Designing a minibinder against a bacterial nuclease domain

How does a small helical protein grip a surface that mixes oily, aromatic and charged side chains? Nonpolar groups gain from being buried, while charged and polar groups need partners to replace the water they lose. This site, built from strands, helices and loops, poses both problems at once. It belongs to a bacterial Phage-Barnase-EndoU-ColicinE5/D-RelE like nuclease 2 domain-containing protein.

Target sequence: MDTVISVDGVPIRLTEERWFHIVENLDDMAGHYDDVLETVADPDLVLPGYRGSLIAVRNYGRKRYLFAIYRQVSCDDGFVITAYFDSKINRKRAIWKKT

Starting minibinder, 64 residues: QDFEDMSLDQWANFELIGPQIIRYYGRKLSKEEVLEIFREKAKEKGFPEWAFEEFKERLNEVYQ

Structure prediction before any mutation:
């Protein structure tokens, strides 16, 4: 299990169980464990997710954006729900942007 | 479980399935047709009723 600090200053855990779920369901995520952590810690932008979850998004080139969906349970705890790559972003929904 | 009748695995699947349906069918089918595809998938996966409403809100942004 590894923990990174979100843009809101909240520690976000990526558990081994959640990582196993991600790679079991999404073939193209294998090998990107550190990229998920990096995306939560240093995104290009953050979007609102369903039911108060947050989506950290980072550009990894070649029209690939990594979306890391996470939840902040309190100011002291959060966790990654899932992650995936996509080529499209709705930037107008962003609630936080780098720069 | 974690949130309003969903397990973590169901929530993760909900977060993945919505964007996939929009990517494959959005703007190629009518909004109503896309909603029916999601409704069928939600029934199959056992998503609660509020998940359909959340997806509908996201779909409206695509078709505005």
């Amino acid at each position: 299990m590894d923990t990174v600090i979100s843009v809101d200053g909240v520690p976000i855990r990526l558990t081994e169980e959640r990582w196993f779920h991600i790679v079991e369901n999404l073939d193209d995520m294998a090998g990107h464990y550190d990229d998920v952590l990096e995306t939560v810690a240093d995104p290009d932008l953050v979007l609102p997710g369903y039911r108060g979850s947050l989506i950290a998004v980072r550009n990894y080139g070649r029209k690939r954006y990594l979306f890391a969906i996470y939840r902040q349970v309190s100011c002291d705890d959060g966790f990654v729900i899932t992650a995936y790559f996509d080529s499209k972003i709705n930037r107008k929904r962003a609630i936080w942007k780098k720069t | 479980q974690d949130f309003e009748d969903m397990s973590l695995d169901q929530w993760a699947n909900f977060e993945l399935i919505g964007p996939q349906i929009i990517r494959y069918y959005g703007r190629k089918l009518s909004k109503e047709e896309v909603l029916e595809i999601f409704r069928e998938k939600a029934k199959e996966k056992g998503f609660p009723e509020w998940a359909f409403e959340e997806f509908k809100e996201r779909l409206n942004e695509v078709y505005q």

All structures and outcomes here are computed predictions, and none has been checked by experiment. Each mutant is made from and compared with the template, the best design so far. The first template is the starting design, which has no reliably predicted placement on the target.

1. What does L16S/E54W do, changing the binder's first and third helices? Result: The modelled interaction gets weaker. Neither design can be placed with confidence, so contacts cannot explain the effect of trading leucine for a small polar residue and glutamate for a large aromatic one.

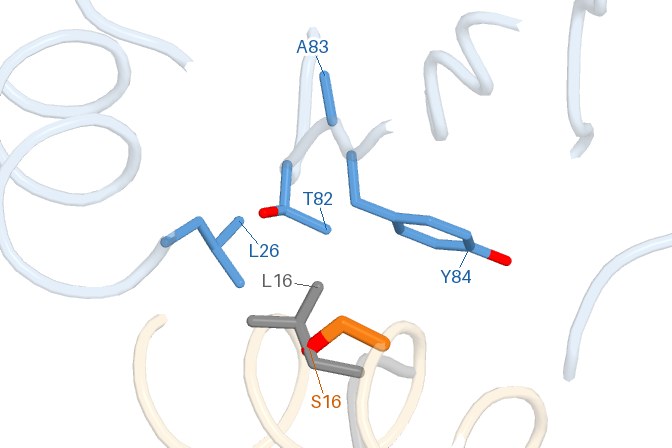
L16S is shown near target Leu26, Thr82 and Tyr84, with the old side chain gray, the new one orange and target residues blue. The close-ups each come from a single predicted structure, whose polar contacts are dashed; the discussion ignores those that don't recur across predictions.

2. What happens with P19A, within the first helix? Result: The mutation is predicted to improve binding greatly, and it enters the template. A defined complex emerges, with binder Ala19 resting against target Tyr84. Proline lacks the backbone hydrogen needed for regular helical bonding, so alanine probably helps by letting the helix present an undistorted face.

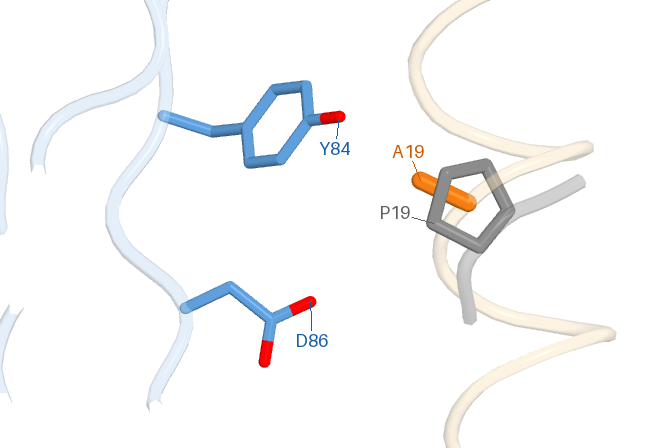
P19A is shown with target Tyr84 and Asp86.

3. How does A12W, earlier in that helix, fare? Result: It is predicted to destabilize the complex severely. Binder Ala12 sits against target Thr82, whereas the tryptophan mutant has no dependable placement. A space that suits a methyl group probably cannot hold an indole ring.

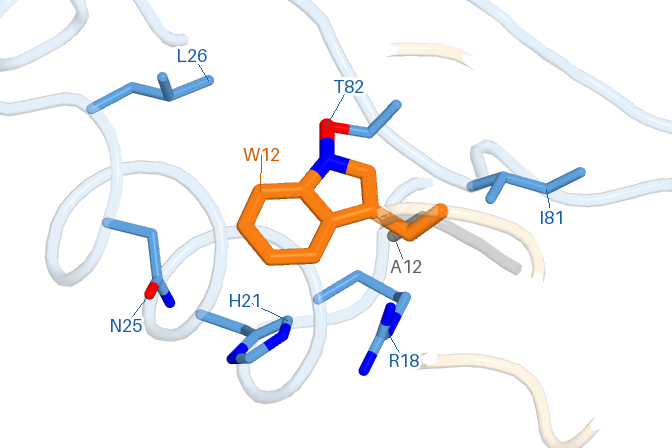
A12W appears among target His21, Ile81 and Thr82.

4. What follows from Q1E/D9A, at the binder's tip and in its first helix? Result: The pair is predicted to impair binding. Binder Asp9 forms a salt bridge with target Arg18 and touches His21, though it lies near the like-charged Glu17. Ala9 only grazes Arg18 and His21, and binder residue 1 has no lasting contact in either form. The lost bridge may outweigh new contacts from binder Glu4 to target Arg51 and binder Leu8 to target Ile81.

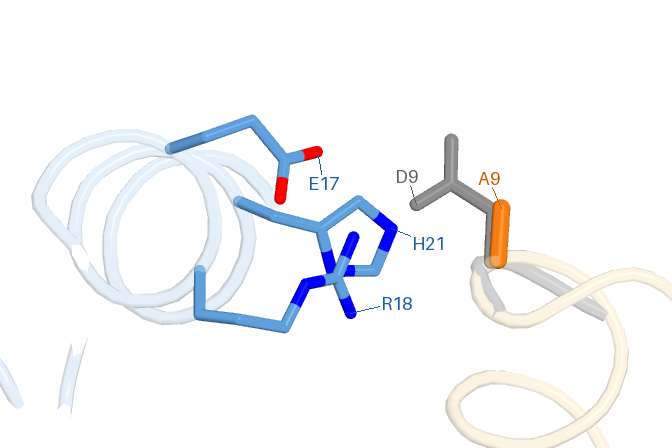
D9A is shown with target Glu17, Arg18 and His21.

5. What about W50T, in the third helix? Result: The modelled interaction weakens. Binder Trp50 lies against target Arg51, a contact threonine does not keep. Binder Phe3 and Glu4 pick up contacts with that arginine, but binder Glu54 loses its hold on it, and binder Glu15 loses a hydrogen bond to target Ser53. Aromatic faces pair well with arginine, so the tryptophan may steady this region.

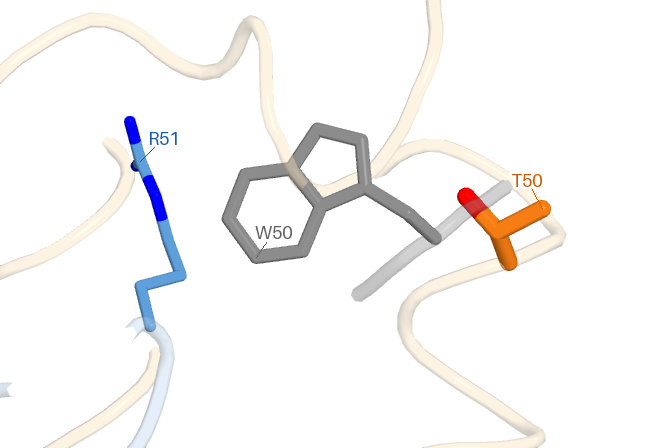
W50T appears beside target Arg51.

6. How does the complex respond to A19L/E54P? Result: Predicted binding is much weaker, and the placement becomes uncertain. In the template, binder Ala19 meets target Tyr84, while binder Glu54 touches target Tyr50 and Arg51 and hydrogen-bonds to the latter's backbone. Proline may distort the third helix and leucine may crowd the first, but their effects cannot be separated.

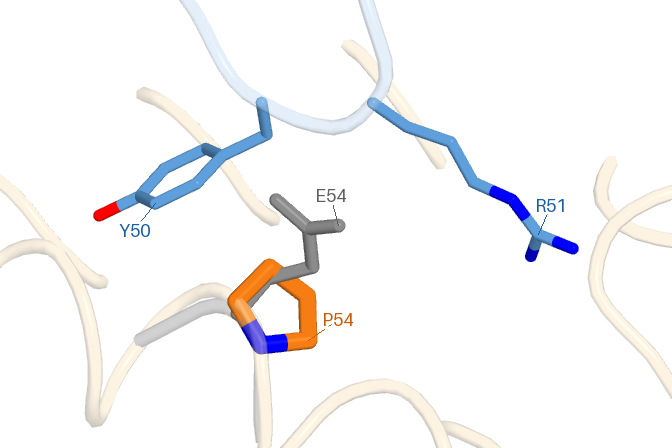
E54P is shown near target Tyr50 and Arg51, with the mutant laid onto the template's pose.

7. What comes of N13Q/F14N, at neighboring positions in the first helix? Result: The pair is predicted to destabilize the complex greatly, leaving no clear binding arrangement. Binder Asn13 only brushes target His21 and Asn25, whereas binder Phe14 leans on target Tyr50. Losing that aromatic pairing seems the likelier cause, although neither mutation is tried alone.

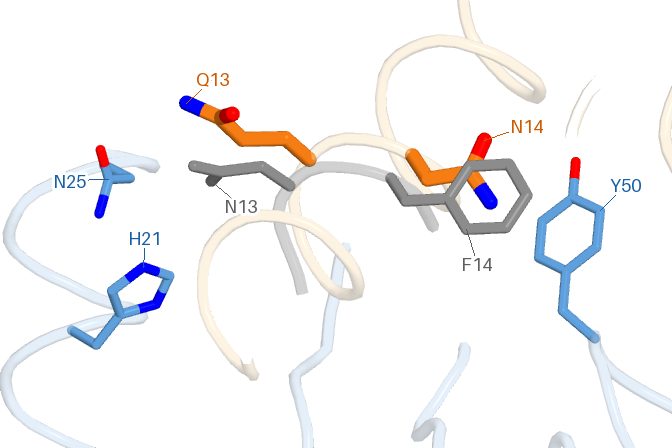
N13Q/F14N is shown with target His21, Asn25 and Tyr50.

8. What does D9M do? Result: The modelled interaction gets far weaker, and the binder no longer settles in a reliable position. Methionine removes the charge near target Glu17, but cannot reproduce the salt bridge from binder Asp9 to target Arg18. Together with the alanine mutant, this suggests that the attraction is worth more than the neighboring repulsion costs.

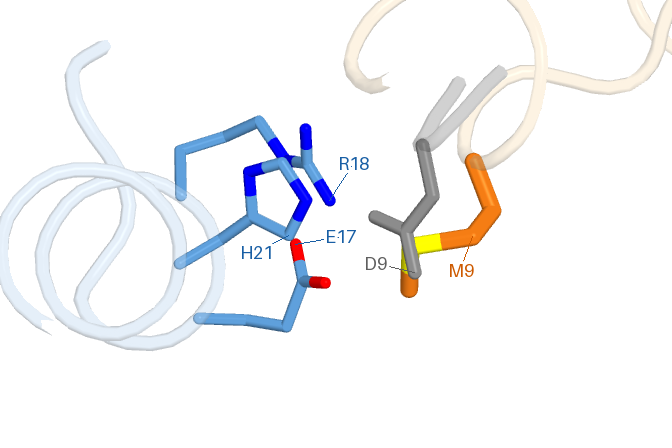
D9M appears with target Glu17, Arg18 and His21.

9. How does L16I/R23Y, further along the first helix, compare? Result: It is predicted to impair binding. Binder Ile16 keeps leucine's contacts with target Leu26, Thr82 and Tyr84. Binder residue 23, however, exchanges a salt bridge to target Asp86 for contact with Lys88, and binder Arg58 loses its hydrogen bond to the backbone of target Pro48. These polar losses may contribute, as may isoleucine's different shape.

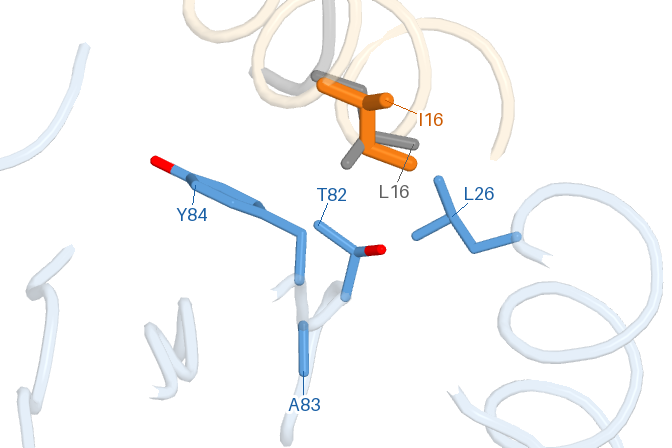
L16I is shown with target Leu26, Thr82 and Tyr84.

10. What is the effect of L8E/R58L, in the first and third helices? Result: Predicted binding falls sharply, with no trustworthy placement left. Binder Leu8 lies against target Phe79, a nonpolar partner poorly suited to glutamate. Binder Arg58 hydrogen-bonds to target Pro48 and touches Tyr50 and the like-charged Arg93, and a leucine side chain cannot make that bond. Either mutation could be responsible.

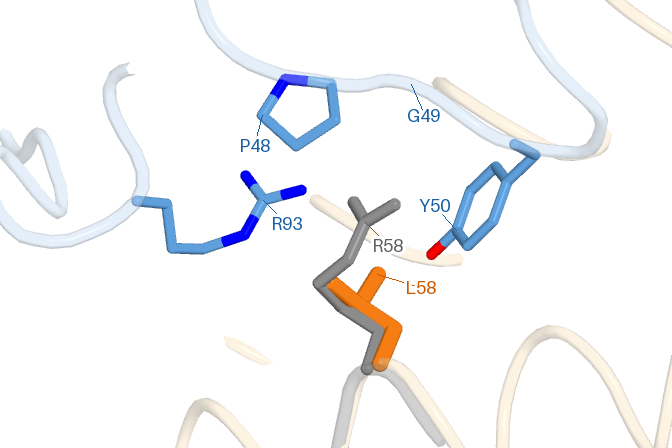
R58L is shown near target Pro48, Tyr50 and Arg93, with the mutant laid onto the template's pose.

11. What happens with A12V? Result: The mutation is predicted to destabilize the complex. Binder Val12 reaches target Ile81 as well as Thr82, and binder Leu8 also gains Ile81. Yet binder Asp9 moves away from target His21 and Glu17, and binder Leu16 from target Thr82. As with tryptophan, though less drastically, added bulk seems to displace the helix.

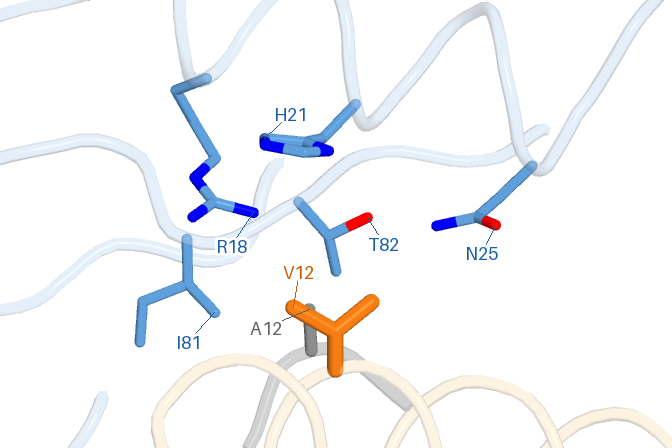
A12V appears among target His21, Ile81 and Thr82.

12. What does E61Q, late in the third helix, change? Result: The modelled interaction gets weaker. The salt bridge from binder Glu61 to target Arg93 becomes a hydrogen bond. Binder Leu16 also loses target Thr82, and binder Arg58 its bond to target Pro48. Glutamine is nearly the same shape as glutamate, so the charge is probably what matters.

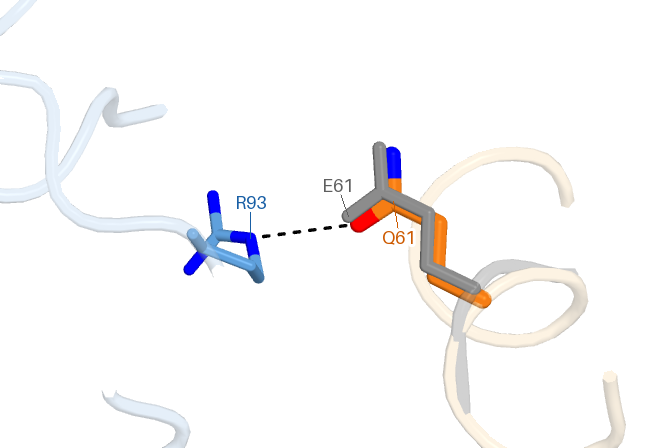
E61Q is shown beside target Arg93.

13. How does L16V fare? Result: It is predicted to improve binding and joins the template. Binder Val16 keeps contact with target Leu26 but gives up Thr82 and Tyr84. The salt bridge from binder Arg23 to target Asp86 also goes, as does the bond from binder Arg58 to target Pro48. These losses do not explain the gain, although a shorter side chain might seat the helix more comfortably.

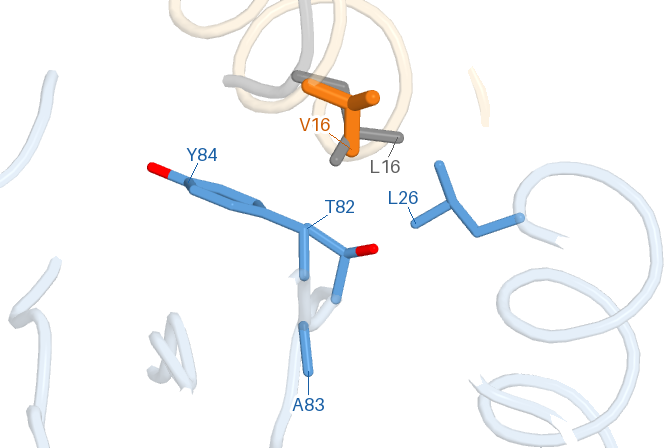
L16V appears with target Leu26, Thr82 and Tyr84.

14. What about F3I/D5G, in the binder's opening loop? Result: The pair is predicted to stabilize the complex, and both mutations are carried forward. Binder Ile3 keeps phenylalanine's contact with target Arg71 and adds Phe79. Binder Glu4 gains a salt bridge to target Arg51, and binder Trp11 shifts from target Arg71 to Arg51. Binder residue 5 makes no persistent contact either way. Glycine may let the loop adjust, but neither mutation can be credited alone.

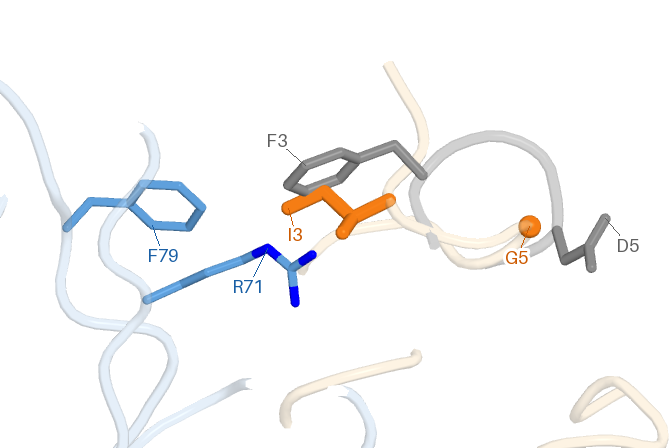
F3I/D5G is shown with target Arg71 and Phe79.

15. What follows from A19R? Result: The modelled interaction weakens. Binder Arg19 retains the contact with target Tyr84 and adds a salt bridge to Asp86, while binder Arg23 loses a hydrogen bond to the backbone of target Phe85. The two binder arginines, one helical turn apart, may crowd or repel each other enough to offset the new bridge.

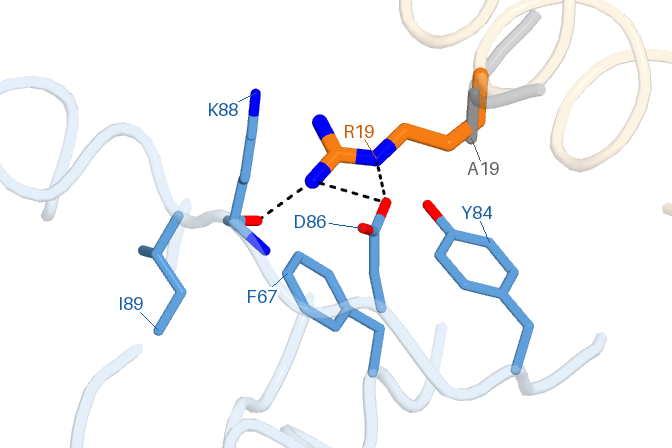
A19R appears among target Tyr84, Asp86 and Lys88.

16. How does the complex respond to W11F/E15F, in the first helix? Result: This mutant is predicted to bind more weakly. Binder Phe11 keeps target Ile81 but trades Arg51 for Tyr50 and Ser53. Binder Phe15 keeps glutamate's contacts with target Tyr50 and Ile69, drops the hydrogen bond to Ser53, and adds Gly49, Ile55 and Tyr84. Binder Glu54 also loses its bond to target Arg51, so a looser hold on that arginine may outweigh the added nonpolar contact.

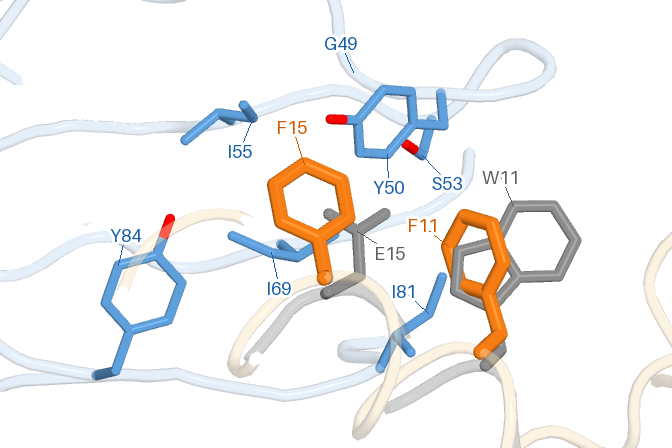
W11F/E15F is shown with target Tyr50, Ser53, Ile55, Ile69 and Ile81.

17. What comes of V16L/W50L? Result: The pair is predicted to impair binding greatly. Binder Leu16 touches target Tyr84 as well as Leu26, and binder Leu50 touches target Tyr50 as well as Arg51. Meanwhile, binder Trp11 leaves target Arg51 for Tyr50 and Ser53, both of which binder Glu15 loses. This rearrangement may be costly, and the result agrees with the earlier single mutations that favor binder Val16 and Trp50.

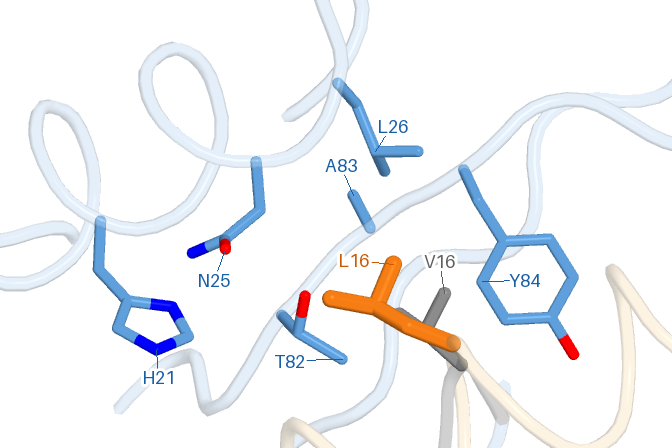
V16L appears with target Leu26, Thr82 and Tyr84.

18. What does E15F/E57A, in the first and third helices, do? Result: Predicted binding is essentially unchanged, and the template stays. Binder Phe15 meets target Gly49, Tyr50, Ser53 and Ile69, while binder residue 57 has no stable partner in either form. Binder Trp11 trades target Ile81 for Tyr50, and binder Glu54 loses its bond to target Arg51. Gains and losses may roughly cancel.

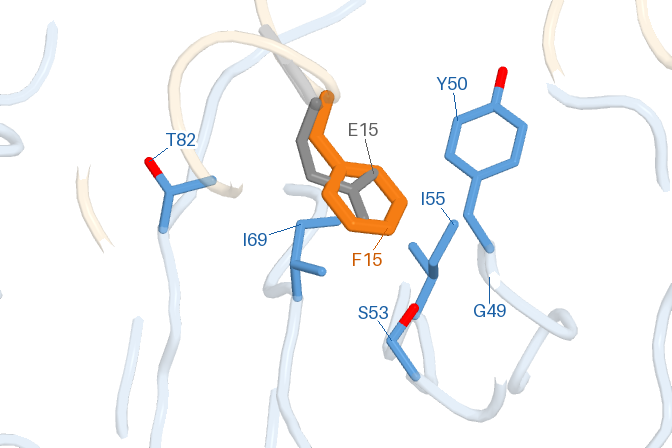
E15F is shown with target Gly49, Tyr50, Ser53 and Ile69.

19. How does D2N/E15F, in the opening loop and first helix, compare? Result: The modelled interaction gets stronger, and both mutations enter the template. Binder Phe15 gives up glutamate's hydrogen bond but covers target Gly49, Tyr50, Ser53, Ile55 and Ile69, with no contacts lost elsewhere. The ring plausibly suits this largely nonpolar patch when its neighbors stay in place. Binder residue 2 has no lasting contact before or after, but E15F fares differently with each partner mutation, so D2N may share the credit.

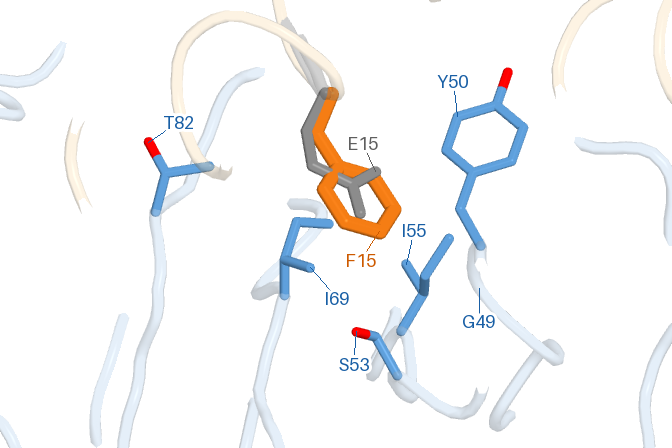
E15F appears with target Gly49, Tyr50, Ser53, Ile55 and Ile69.

The best design overall carries D2N/F3I/D5G/E15F/L16V/P19A. It has a confidently modelled interface and is predicted to bind far better than the starting design.

Final sequence: QNIEGMSLDQWANFFVIGAQIIRYYGRKLSKEEVLEIFREKAKEKGFPEWAFEEFKERLNEVYQ

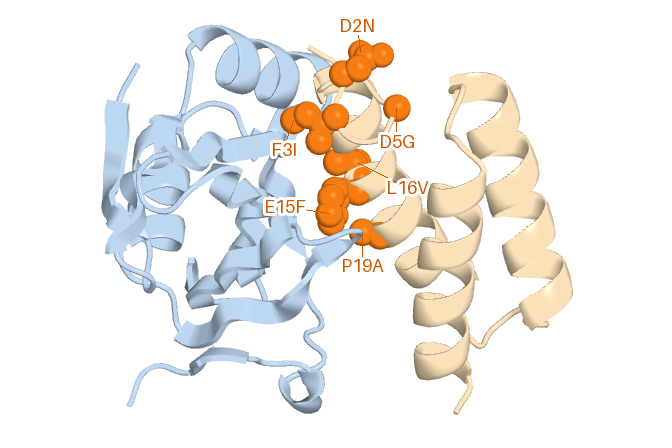
The whole final complex is shown with the target pale blue, the binder pale orange and the side chains that differ from the start as orange spheres.

So what does this target want from a binder? The predictions favor an unbroken first helix with small residues along one side: Ala12 against target Thr82, Val16 against target Leu26 and Ala19 against target Tyr84. Larger nonpolar groups fit elsewhere, with binder Ile3 and Leu8 at target Phe79, binder Phe14 at target Tyr50 and, depending on the accompanying mutations, binder Phe15 over target Ile55 and Ile69. Target Arg51 is best surrounded by aromatic and acidic side chains, here binder Trp11, Trp50, Glu4 and Glu54.

The favored design also pairs charges, binder Asp9 with target Arg18, binder Glu61 with target Arg93 and binder Arg23 with target Asp86, and keeps binder Arg58 alongside target Tyr50. On the binder, the predictions argue against proline in the contacting helices, extra bulk at positions 12, 16 and 19, neutral replacements for the acids at 9 and 61, and removing the tryptophan at 50.